Researcher: The target is a putative quinol monooxygenase from Acinetobacter, and its sequence is: MNNIYIIATMHFLDVNKDELHRELSSIVELSRAESGNIRYDLHQDQLNKNSFVFYEVWEDETTLNTHKTSQHFQDFFAFVNKHATDVTIKNLSLFEL
The binder is an antibody Fv with a heavy chain (HC) and a light chain (LC), each numbered sequentially from its first residue; the starting design is: VH: EVQLVESGGGLVQPGGSLRLSCATSGYDSDDYRQHWVRQAPGKGLEWVASILESNGQTNYNQRFKGRFTISLDKSKRTAYLQMNSLRAEDTAVYYCASEDDFAFEYWGQGTLVTVSS VL: DIQMTQSPSSLSASVGDRVTITCRASQSIELLFIDLIHWYQQKPGKAPKVLISYQDPLQSGVPSRFSGSGSGTDFTLTISSLQPEDFATYYCQHNYLLNFTFGQGTKVEIK

A model of the two together, with the target as the first chain:
């Protein structure tokens, strides 16, 4: 059984800074509280302050699927679709050395 | 009950201007996006523009940017489409439609714009 | 902009037939694990009606014979057993990142 590793990158324009920070704080806090969430870290790009990167680790596909159906995910999805200008998601494997 | 009522269509000569209105009512929130979608006779649907009710943010199909302008009177909950420099190919039924982050669930019945000399 | 290409442009079918309509996006329309695709039915002289939003039926009253499938760039609307009221024009549409584009439509006619 392998953990799920995700990097999500997002750019936001034309959104109130306080609103953006509240939405980002909410998704981070609520996602970290989910059973099966191992990591949910939000980073801001040092050069482009409107760009953010999520690093997520989930126990398995079941726990990720539960996350995708949660109210806080649906609320955040609506916010992203309304305000983001670019979104990329990378699914990663742990590279064993 | 959600209602959308278009008005302002009619016959106009090439090079002319026309303003369409879409009066809306009955929504359960102020977070809807209002759209204009057109359909030329015998042709498919073509999205024109949108405006978000909550903050007035607009988006345009690039084919119409510069000639068509969407706006909103929030107090009347009425969206407008200002169409300038009209051409024969702009002849279509113009629908207003709205959504709250899903498919366009609510549609008006359309208003016909005919651009002909 | 992301183009949506429907196939076929038209088809003729009989009541009871299984009908498939495809829609291809010029690039991925997936946002946060959700394919941002919608399907509409339009009858002559009427405004379009939602059949499927985000691959799920949105509206009560949409018959179970309608289903959506696909991912990434390739999507299919299926009518499992065509009924007389299903002869109409069908459109796909995406709403990826505040861009809203319809496919050109597929007319389903009685054979």
């Amino acid at each position: 059984m392998n953990n799920i590793y995700i990097i999500a990158t997002m750019h936001f324009l034309d959104v109130n800074k306080d609103e953006l920070h509240r939405e980002l704080s909410s998704i981070v806090e609520l996602s970290r509280a989910e059973s099966g969430n191992i990591r949910y870290d939000l980073h801001q790009d040092q050069l482009n302050k409107n760009s953010f990167v999520f690093y997520e680790v989930w126990e398995d596909e079941t726990t990720l699927n539960t996350h995708k159906t949660s109210q806080h995910f649906q609320d955040f999805f609506a916010f992203v679709n309304k305000h983001a200008t670019d979104v990329t998601i990378k699914n990663l494997s742990l590279f064993e050395l | 009950e959600v209602q959308l009522v278009e008005s302002g269509g009619g016959l106009v000569q090439p090079g002319g201007s026309l303003r369409l209105s879409c009066a809306t009512s009955g929504y359960d929130s102020d977070d809807y996006r209002q759209h204009w979608v057109r359909q030329a006779p015998g042709k498919g649907l073509e999205w024109v523009a949108s405006i978000l009710e909550s903050n007035g943010q607009t988006n345009y199909n690039q084919r119409f940017k510069g000639r068509f302008t969407i706006s909103l009177d929030k107090s009347k909950r009425t969206a407008y489409l200002q169409m300038n420099s009209l051409r024969a190919e702009d002849t279509a039924v113009y629908y207003c439609a709205s959504e709250d982050d899903f498919a366009f669930e609510y549609w008006g019945q359309g208003t016909l714009v005919t651009v002909s000399s | 902009d992301i183009q949506m290409t429907q196939s076929p442009s038209s088809l003729s079918a009989s009541v009871g037939d299984r009908v498939t309509i495809t829609c291809r996006a010029s690039q991925s329309i997936e946002l946060l694990f959700i394919d941002l695709i919608h399907w509409y039915q339009q009858k002559p002289g009427k405004a379009p009606k939602v059949l499927i939003s985000y691959q799920d039926p949105l509206q009560s009253g949409v018959p179970s014979r309608f289903s959506g499938s696909g991912s990434g760039t390739d999507f299919t609307l299926t009518i499992s057993s065509l009924q007389p009221e299903d002869f109409a024009t069908y459109y796909c549409q995406h709403n990826y990142l505040l861009n809203f584009t319809f496919g050109q439509g597929t007319k389903v006619e009685i054979k």
Every structure and outcome discussed here is computed by a structure prediction model, and no experiment has tested any of it. Trial 1 makes two swaps, HC D31I in CDR-H1 and LC L97F in CDR-L3. How does it fare against the starting design?

Modeller: The pair is predicted to impair binding, so the starting design remains the incumbent. There, HC Asp31 forms a salt bridge with target Lys82, while LC Leu97 packs against target Ala84 and Asp86 and its backbone hydrogen-bonds to target Asn81. With both swaps in, the model settles on no clear arrangement, so the new contacts can't be read. Phe is bulkier than Leu and may fit poorly at 97, but the two effects can't be separated.

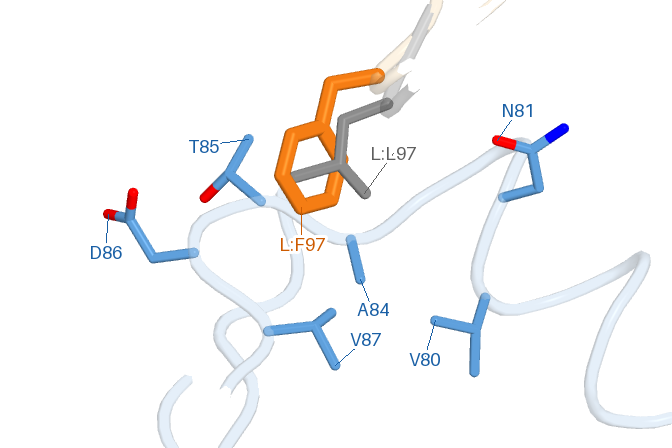
LC L97F near target Asn81, Ala84 and Asp86, with the old side chain in gray, the new one in orange and the target's residues in blue. Only one of the repeated predictions is pictured each time, with dashes for its possible hydrogen bonds; the text goes by what most predictions agree on, which may be fewer bonds.

Researcher: Trial 2 swaps HC R33F in CDR-H1 and HC F102K in CDR-H3. What changes?

Modeller: A predicted gain, and both swaps are carried forward. HC Arg33 only grazes target Lys82, and Phe33 does much the same. Removing a positive charge from beside that lysine may help. Position 102 has no lasting contact before or after, so its share is unclear. Nearby, HC Asp100 gains a salt bridge with Lys82, and LC Leu32 now reaches target Met10.

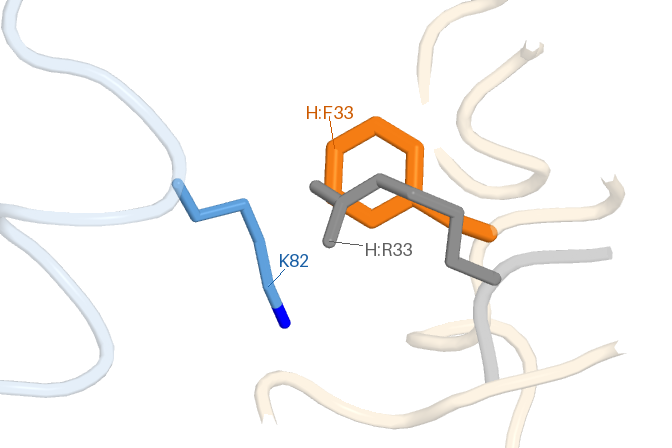
HC R33F beside target Lys82.

Researcher: Trial 3 works on the light chain: L31K in CDR-L1, Y54L in CDR-L2 and L98S in CDR-L3. What is the result?

Modeller: Binding is predicted to be far weaker, and the incumbent holds. LC Leu31 lies against target Phe77, Val80, Asn81 and Val87, Tyr54 also touches Phe77, and Leu98 covers part of Lys82. No reliable arrangement emerges for the triple swap. A charged lysine is probably a poor match for the greasy surface around Phe77, though any of the three could be responsible.

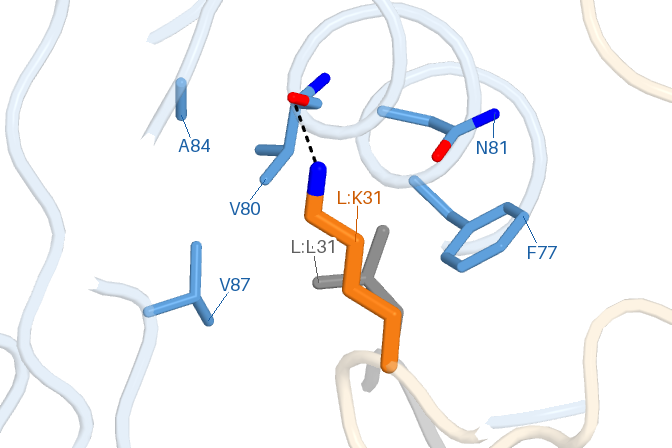
LC L31K near target Phe77, Val80 and Val87.

Researcher: Trial 4 is a single swap in CDR-L1, LC I34S. Does it matter?

Modeller: It does: the swap is predicted to impair binding, and the incumbent stays. Ile34 sits on target Phe77, and Ser34 still touches it. The contact survives, but serine is smaller and more polar, so it probably offers that aromatic ring less greasy surface.

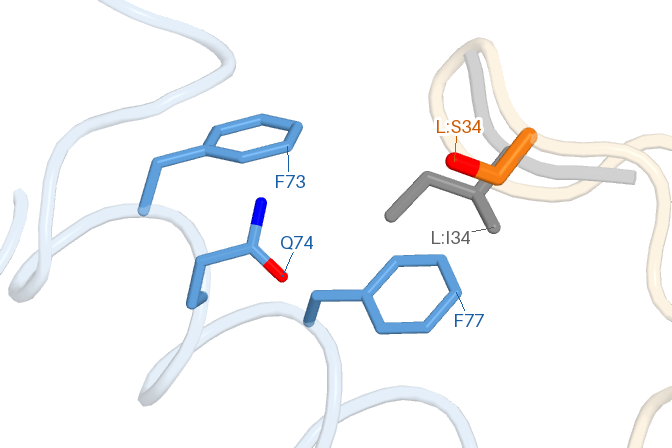
LC I34S facing target Phe77.

Researcher: Trial 5 is another single CDR-L1 swap, LC L32V. What does that do?

Modeller: A large predicted loss, with the incumbent unchanged. Leu32 reaches into a cluster of target Met10, Phe73, Phe77 and Val80. Valine is just as greasy but smaller, so it may fill that cluster less well. The model finds no dependable placement for the variant, so its lost contacts can't be listed.

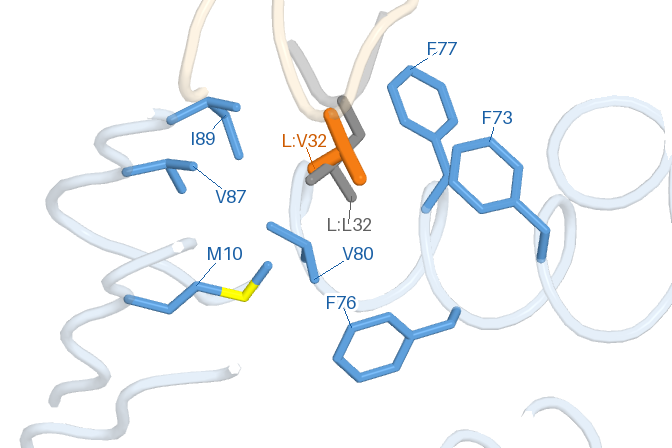
LC L32V near target Met10, Phe73, Phe77 and Val80.

Researcher: Trial 6 pairs LC F33W in CDR-L1 with LC L98R in CDR-L3. Where does it land?

Modeller: Far ahead: the pair is predicted to improve binding greatly and becomes the incumbent. Phe33 lies on target Lys68, Phe73 and Ile89; Trp33 keeps all three and adds Ile6. Arg98 still packs on Lys82, as Leu98 did, and its side chain also hydrogen-bonds to that residue's backbone. The larger aromatic surface and the new hydrogen bond may both contribute, but nothing here divides the credit.

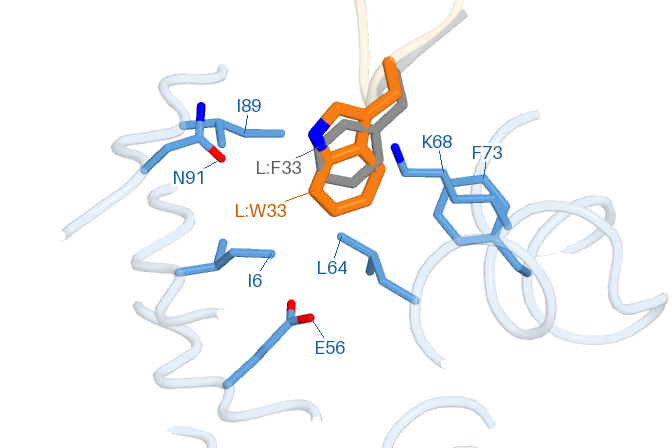
LC F33W near target Ile6, Lys68, Phe73 and Ile89.

Researcher: Trial 7 returns to two earlier positions with HC D31F and LC L97V. How does it compare?

Modeller: Much worse, by prediction, and the incumbent stands. HC Phe31 merely brushes target Lys82, where Asp31 had a salt bridge, although HC Asp101 picks one up while losing its hydrogen bond to Asn81. LC Val97 gives up the backbone bond to Asn81 and the packing on Ala84 and Asp86, touching Thr85 instead. LC Leu32 also loses Met10. Valine may be too short to hold Leu97's place, though the pair leaves that unproven.

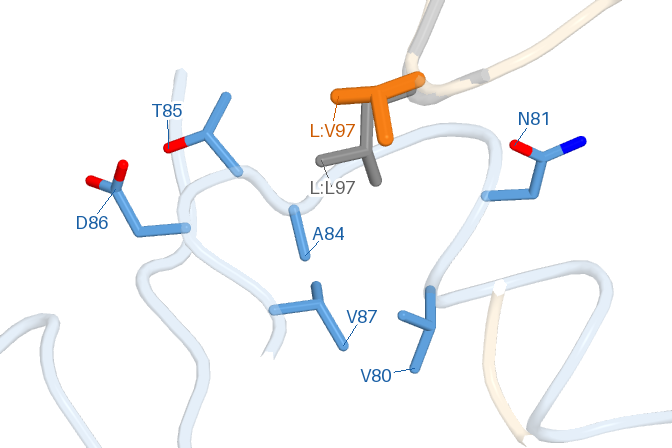
LC L97V near target Asn81, Ala84, Thr85 and Asp86.

Researcher: Trial 8 swaps HC S54E in CDR-H2 and LC E30S in CDR-L1. What happens?

Modeller: No real change is predicted, so the incumbent stays. Neither original residue has a lasting target contact. Glu54 comes near target Glu19, a like charge and so probably no help, while Ser30 still touches nothing steadily. HC Asp31 loses its salt bridge with Lys82, and HC Asp101 loses Ala78 and Asn81. The contacts don't show why those losses cost so little.

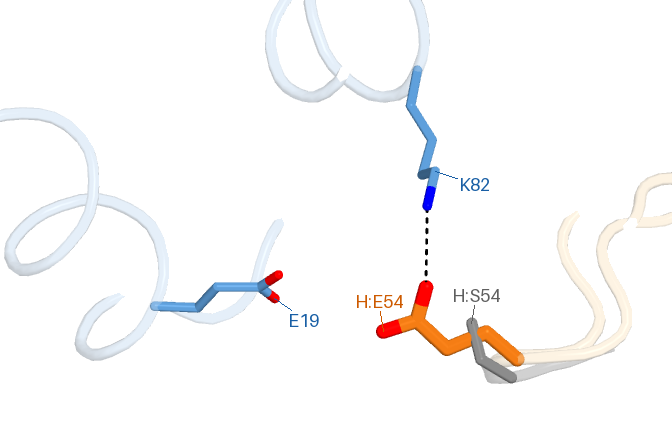
HC S54E with target Glu19 and Lys82.

Researcher: Trial 9 keeps that pair, HC S54E and LC E30S, and adds LC P57S in CDR-L2. Is the picture different?

Modeller: Binding is again predicted to be about level, and the incumbent remains. All three positions lack steady target contacts before and after, which fits a muted effect. The Asp31 salt bridge with Lys82 and the Asp101 hydrogen bond to Asn81 disappear here too, again without a clear penalty.

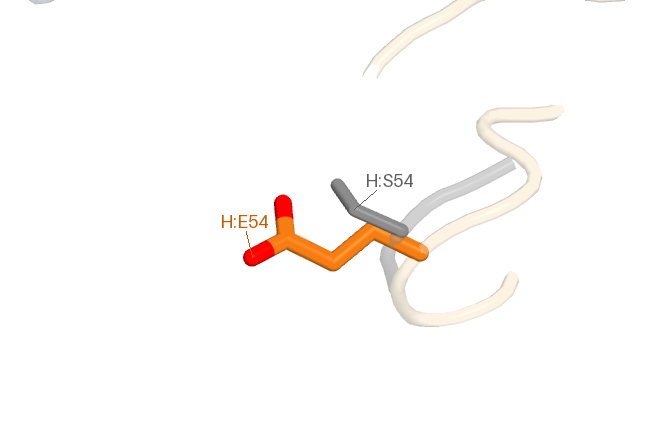
HC S54E, with no target residue close enough to be drawn.

Researcher: Trial 10 combines HC F33Y with LC L31F and LC Y96R, the last in CDR-L3. What is the verdict?

Modeller: This trio is predicted to impair binding badly, leaving the incumbent in place. HC Tyr33 has a weaker hold on target Lys82 than Phe33. LC Phe31 keeps all of Leu31's partners, while Arg96 loses Tyr96's light touch on Asn81 and Val87. Elsewhere, LC Leu32 loses Met10 and Phe73, and Leu97 loses its backbone bond to Asn81. Trp33 gains Leu64, and Arg98's side chain gains a bond to the Asn81 backbone. The thinner greasy contact at Leu32 may outweigh those gains, but no single swap can be blamed.

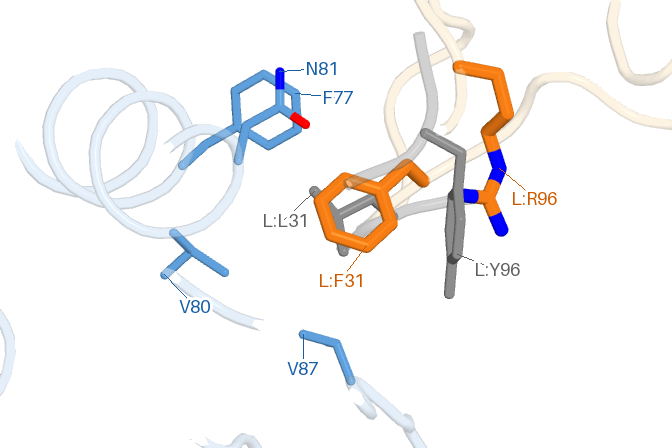
LC L31F and Y96R near target Phe77, Val80, Asn81 and Val87.

Researcher: Trial 11 makes two CDR-L1 swaps, LC L31K and LC I34L. How does the binder respond?

Modeller: With a large predicted loss and a shifted pose; the incumbent stays. Lys31 leaves the patch Leu31 covered and only skims target Ile89, as might be expected of a charged side chain on a greasy surface. Leu34 holds Phe77 and adds Phe73. Trp33 moves onto Phe77 and Val80, and Leu97 gains Val87, but Leu32 loses Met10 and Phe73, and HC Asp101 loses Asn81. The shift blurs each swap's part.

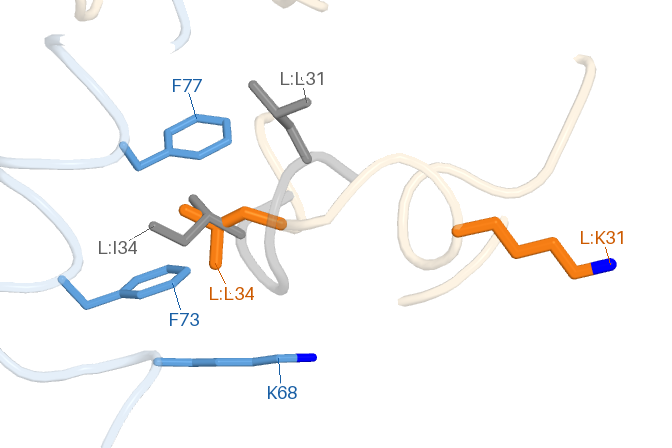
LC L31K and I34L near target Lys68, Phe73 and Phe77, with the old binder laid onto the new pose.

Researcher: Trial 12 tests HC D31Q alone. What does it show?

Modeller: Roughly equal predicted binding, so the incumbent is kept. Gln31 barely meets target Lys82, and the salt bridge is gone because glutamine carries no charge. That bridge therefore seems dispensable in this setting, perhaps because other acidic residues lie nearby.

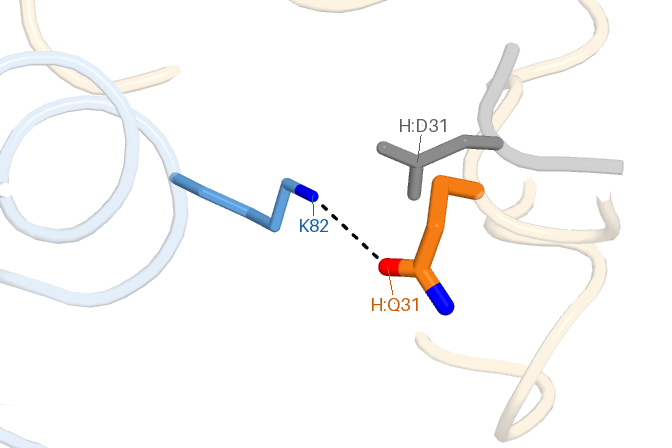
HC D31Q beside target Lys82.

Researcher: Trial 13 joins HC N55R in CDR-H2 to LC L97K. What is the outcome?

Modeller: A predicted loss, and the incumbent carries on. HC Arg55 gains a salt bridge with target Glu19 and a hydrogen bond to His83, where Asn55 only grazed His83. LC Lys97, however, keeps just a faint touch on Asp86, losing Ala84 and the backbone bond to Asn81. LC Leu32 also loses Met10. Lysine's charge may suit position 97 poorly, though the swaps are not tested apart.

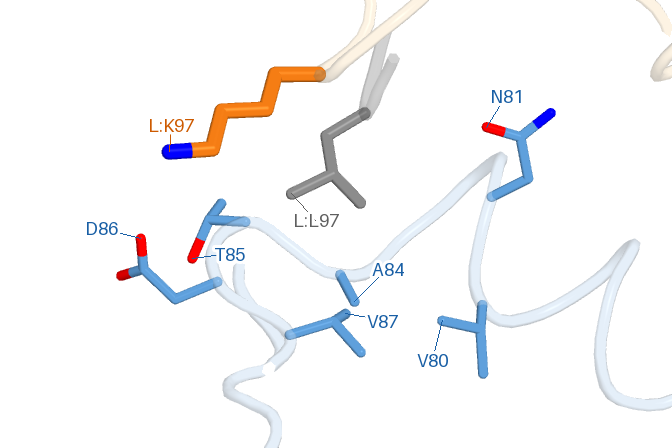
LC L97K near target Asn81, Ala84 and Asp86.

Researcher: Trial 14 is LC L36V alone, in CDR-L1. Does it register?

Modeller: Yes, it is predicted to improve binding, and L36V joins the incumbent. Val36 still packs on target Phe77, so the smaller side chain may simply fit better there. LC Leu97 gains Val87, while Leu31 loses Val80 and Arg98 loses its bond to the Lys82 backbone. As the only swap, it earns the credit.

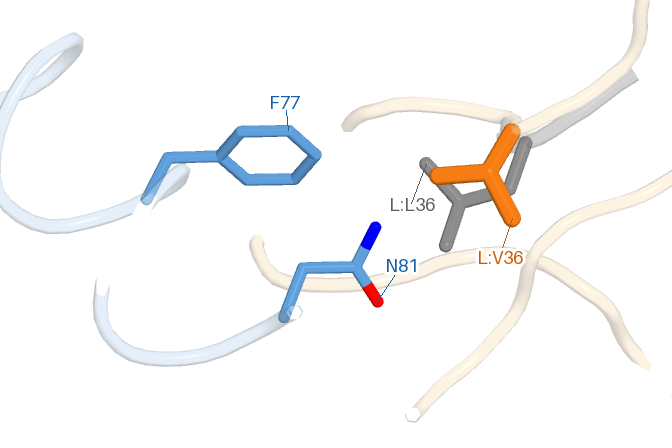
LC L36V near target Phe77 and Asn81.

Researcher: Trial 15 swaps LC L31P and LC L32Y, neighbors in CDR-L1. What follows?

Modeller: Binding is predicted to drop sharply as the pose shifts, so the incumbent stays. Pro31 trades Leu31's contacts with target Phe77, Asn81 and Val87 for a backbone hydrogen bond to Lys68. Tyr32 contacts Ile6, Leu64 and Glu56, with a hydrogen bond to the last, and keeps Phe73 and Ile89, but gives up Met10, Phe77, Val80 and Val87. Trp33 swings from Ile6 and Lys68 to Phe77 and Val80. Tyrosine may be too large and polar for Leu32's place, but proline could equally be at fault.

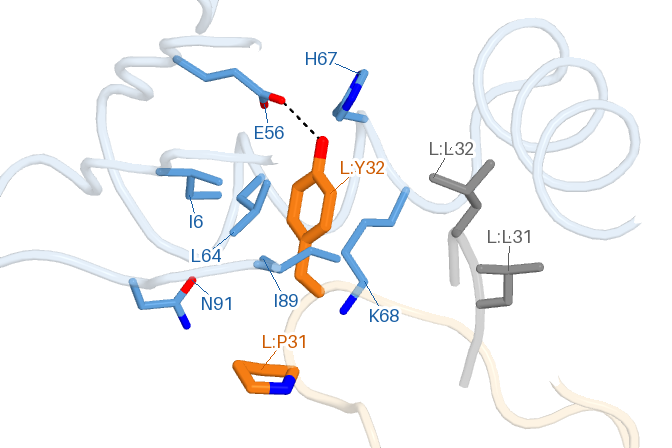
LC L31P and L32Y near target Ile6, Glu56, Leu64 and Lys68, with the old binder laid onto the new pose.

Researcher: Trial 16 swaps HC E53V in CDR-H2 with LC N95A and LC Y96K in CDR-L3. How does this one rank?

Modeller: Higher: a predicted gain, and all three swaps are carried forward. LC Ala95 keeps the hydrogen bond to target Asn81, which comes from the backbone and so doesn't need asparagine's side chain. Lys96 still grazes Asn81 but not Val87, and HC position 53 has no steady contact either way. HC Asp31 now packs on Lys82, and HC Asn55's side chain bonds to the Asp14 backbone, while LC Leu97 loses Val87. The direct contacts don't reveal which swap helps.

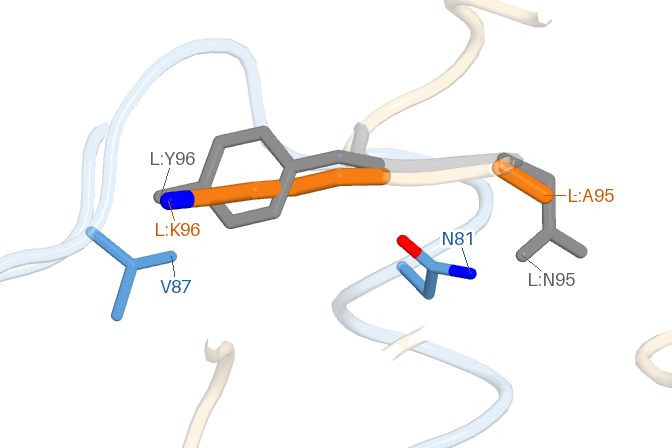
LC N95A and Y96K near target Asn81 and Val87.

Researcher: Trial 17 swaps HC F33W and LC R98K. What does the model say?

Modeller: The pair is predicted to impair binding, and the incumbent stays. HC Trp33 packs on target Lys82 as Phe33 did, and LC Lys98 touches Lys82 plus Asn81. The visible losses are next door: HC Asp31 drops its backbone bond to and packing on Lys82, and HC Asn55 loses Asp14. Those may explain the result, but not which swap causes it.

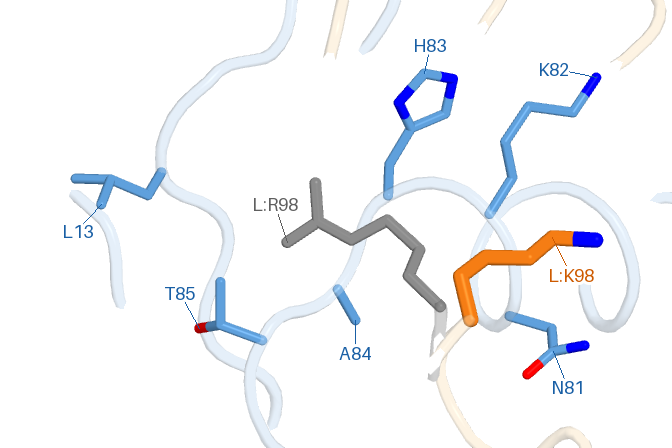
LC R98K near target Asn81 and Lys82.

Researcher: Which design is best overall, and what does this target want from a binder?

Modeller: The best is the incumbent from Trial 16, predicted to bind far better than the start. It carries HC R33F, E53V and F102K, and LC F33W, L36V, N95A, Y96K and L98R: VH: EVQLVESGGGLVQPGGSLRLSCATSGYDSDDYFQHWVRQAPGKGLEWVASILVSNGQTNYNQRFKGRFTISLDKSKRTAYLQMNSLRAEDTAVYYCASEDDKAFEYWGQGTLVTVSS VL: DIQMTQSPSSLSASVGDRVTITCRASQSIELLWIDVIHWYQQKPGKAPKVLISYQDPLQSGVPSRFSGSGSGTDFTLTISSLQPEDFATYYCQHAKLRNFTFGQGTKVEIK

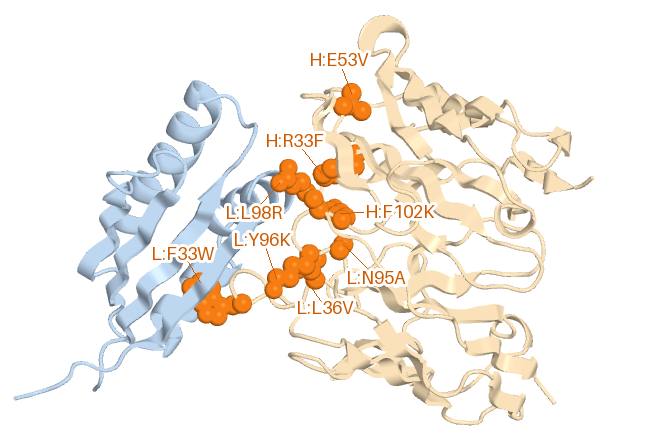
The whole final complex, with the target in pale blue, the binder in pale orange and the side chains that differ from the start as orange spheres.

The predictions favor a greasy light-chain core around target Phe77. Leu32 is the clearest case: valine alone costs a great deal. Ile34 should stay greasy, since serine alone hurts, while Val36 is better than leucine. Keep Leu31 as well; lysine, phenylalanine and proline all appear in losing combinations, though never alone. Trp33 suits the patch of Ile6, Lys68, Phe73 and Ile89, but its gain came together with Arg98.

At the edge, keep Leu97, whose backbone bonds to Asn81; phenylalanine, valine and lysine there all sit in losing pairs. Position 95 can be alanine, because its bond is also from the backbone. Around Lys82, the predictions favor Phe33 and acidic residues on the heavy chain with Arg98 on the light chain, yet Asp31's charge alone looks dispensable. Avoid putting charge into the Phe77 patch, and expect little from swaps such as HC S54E or LC E30S that gain no favorable contact.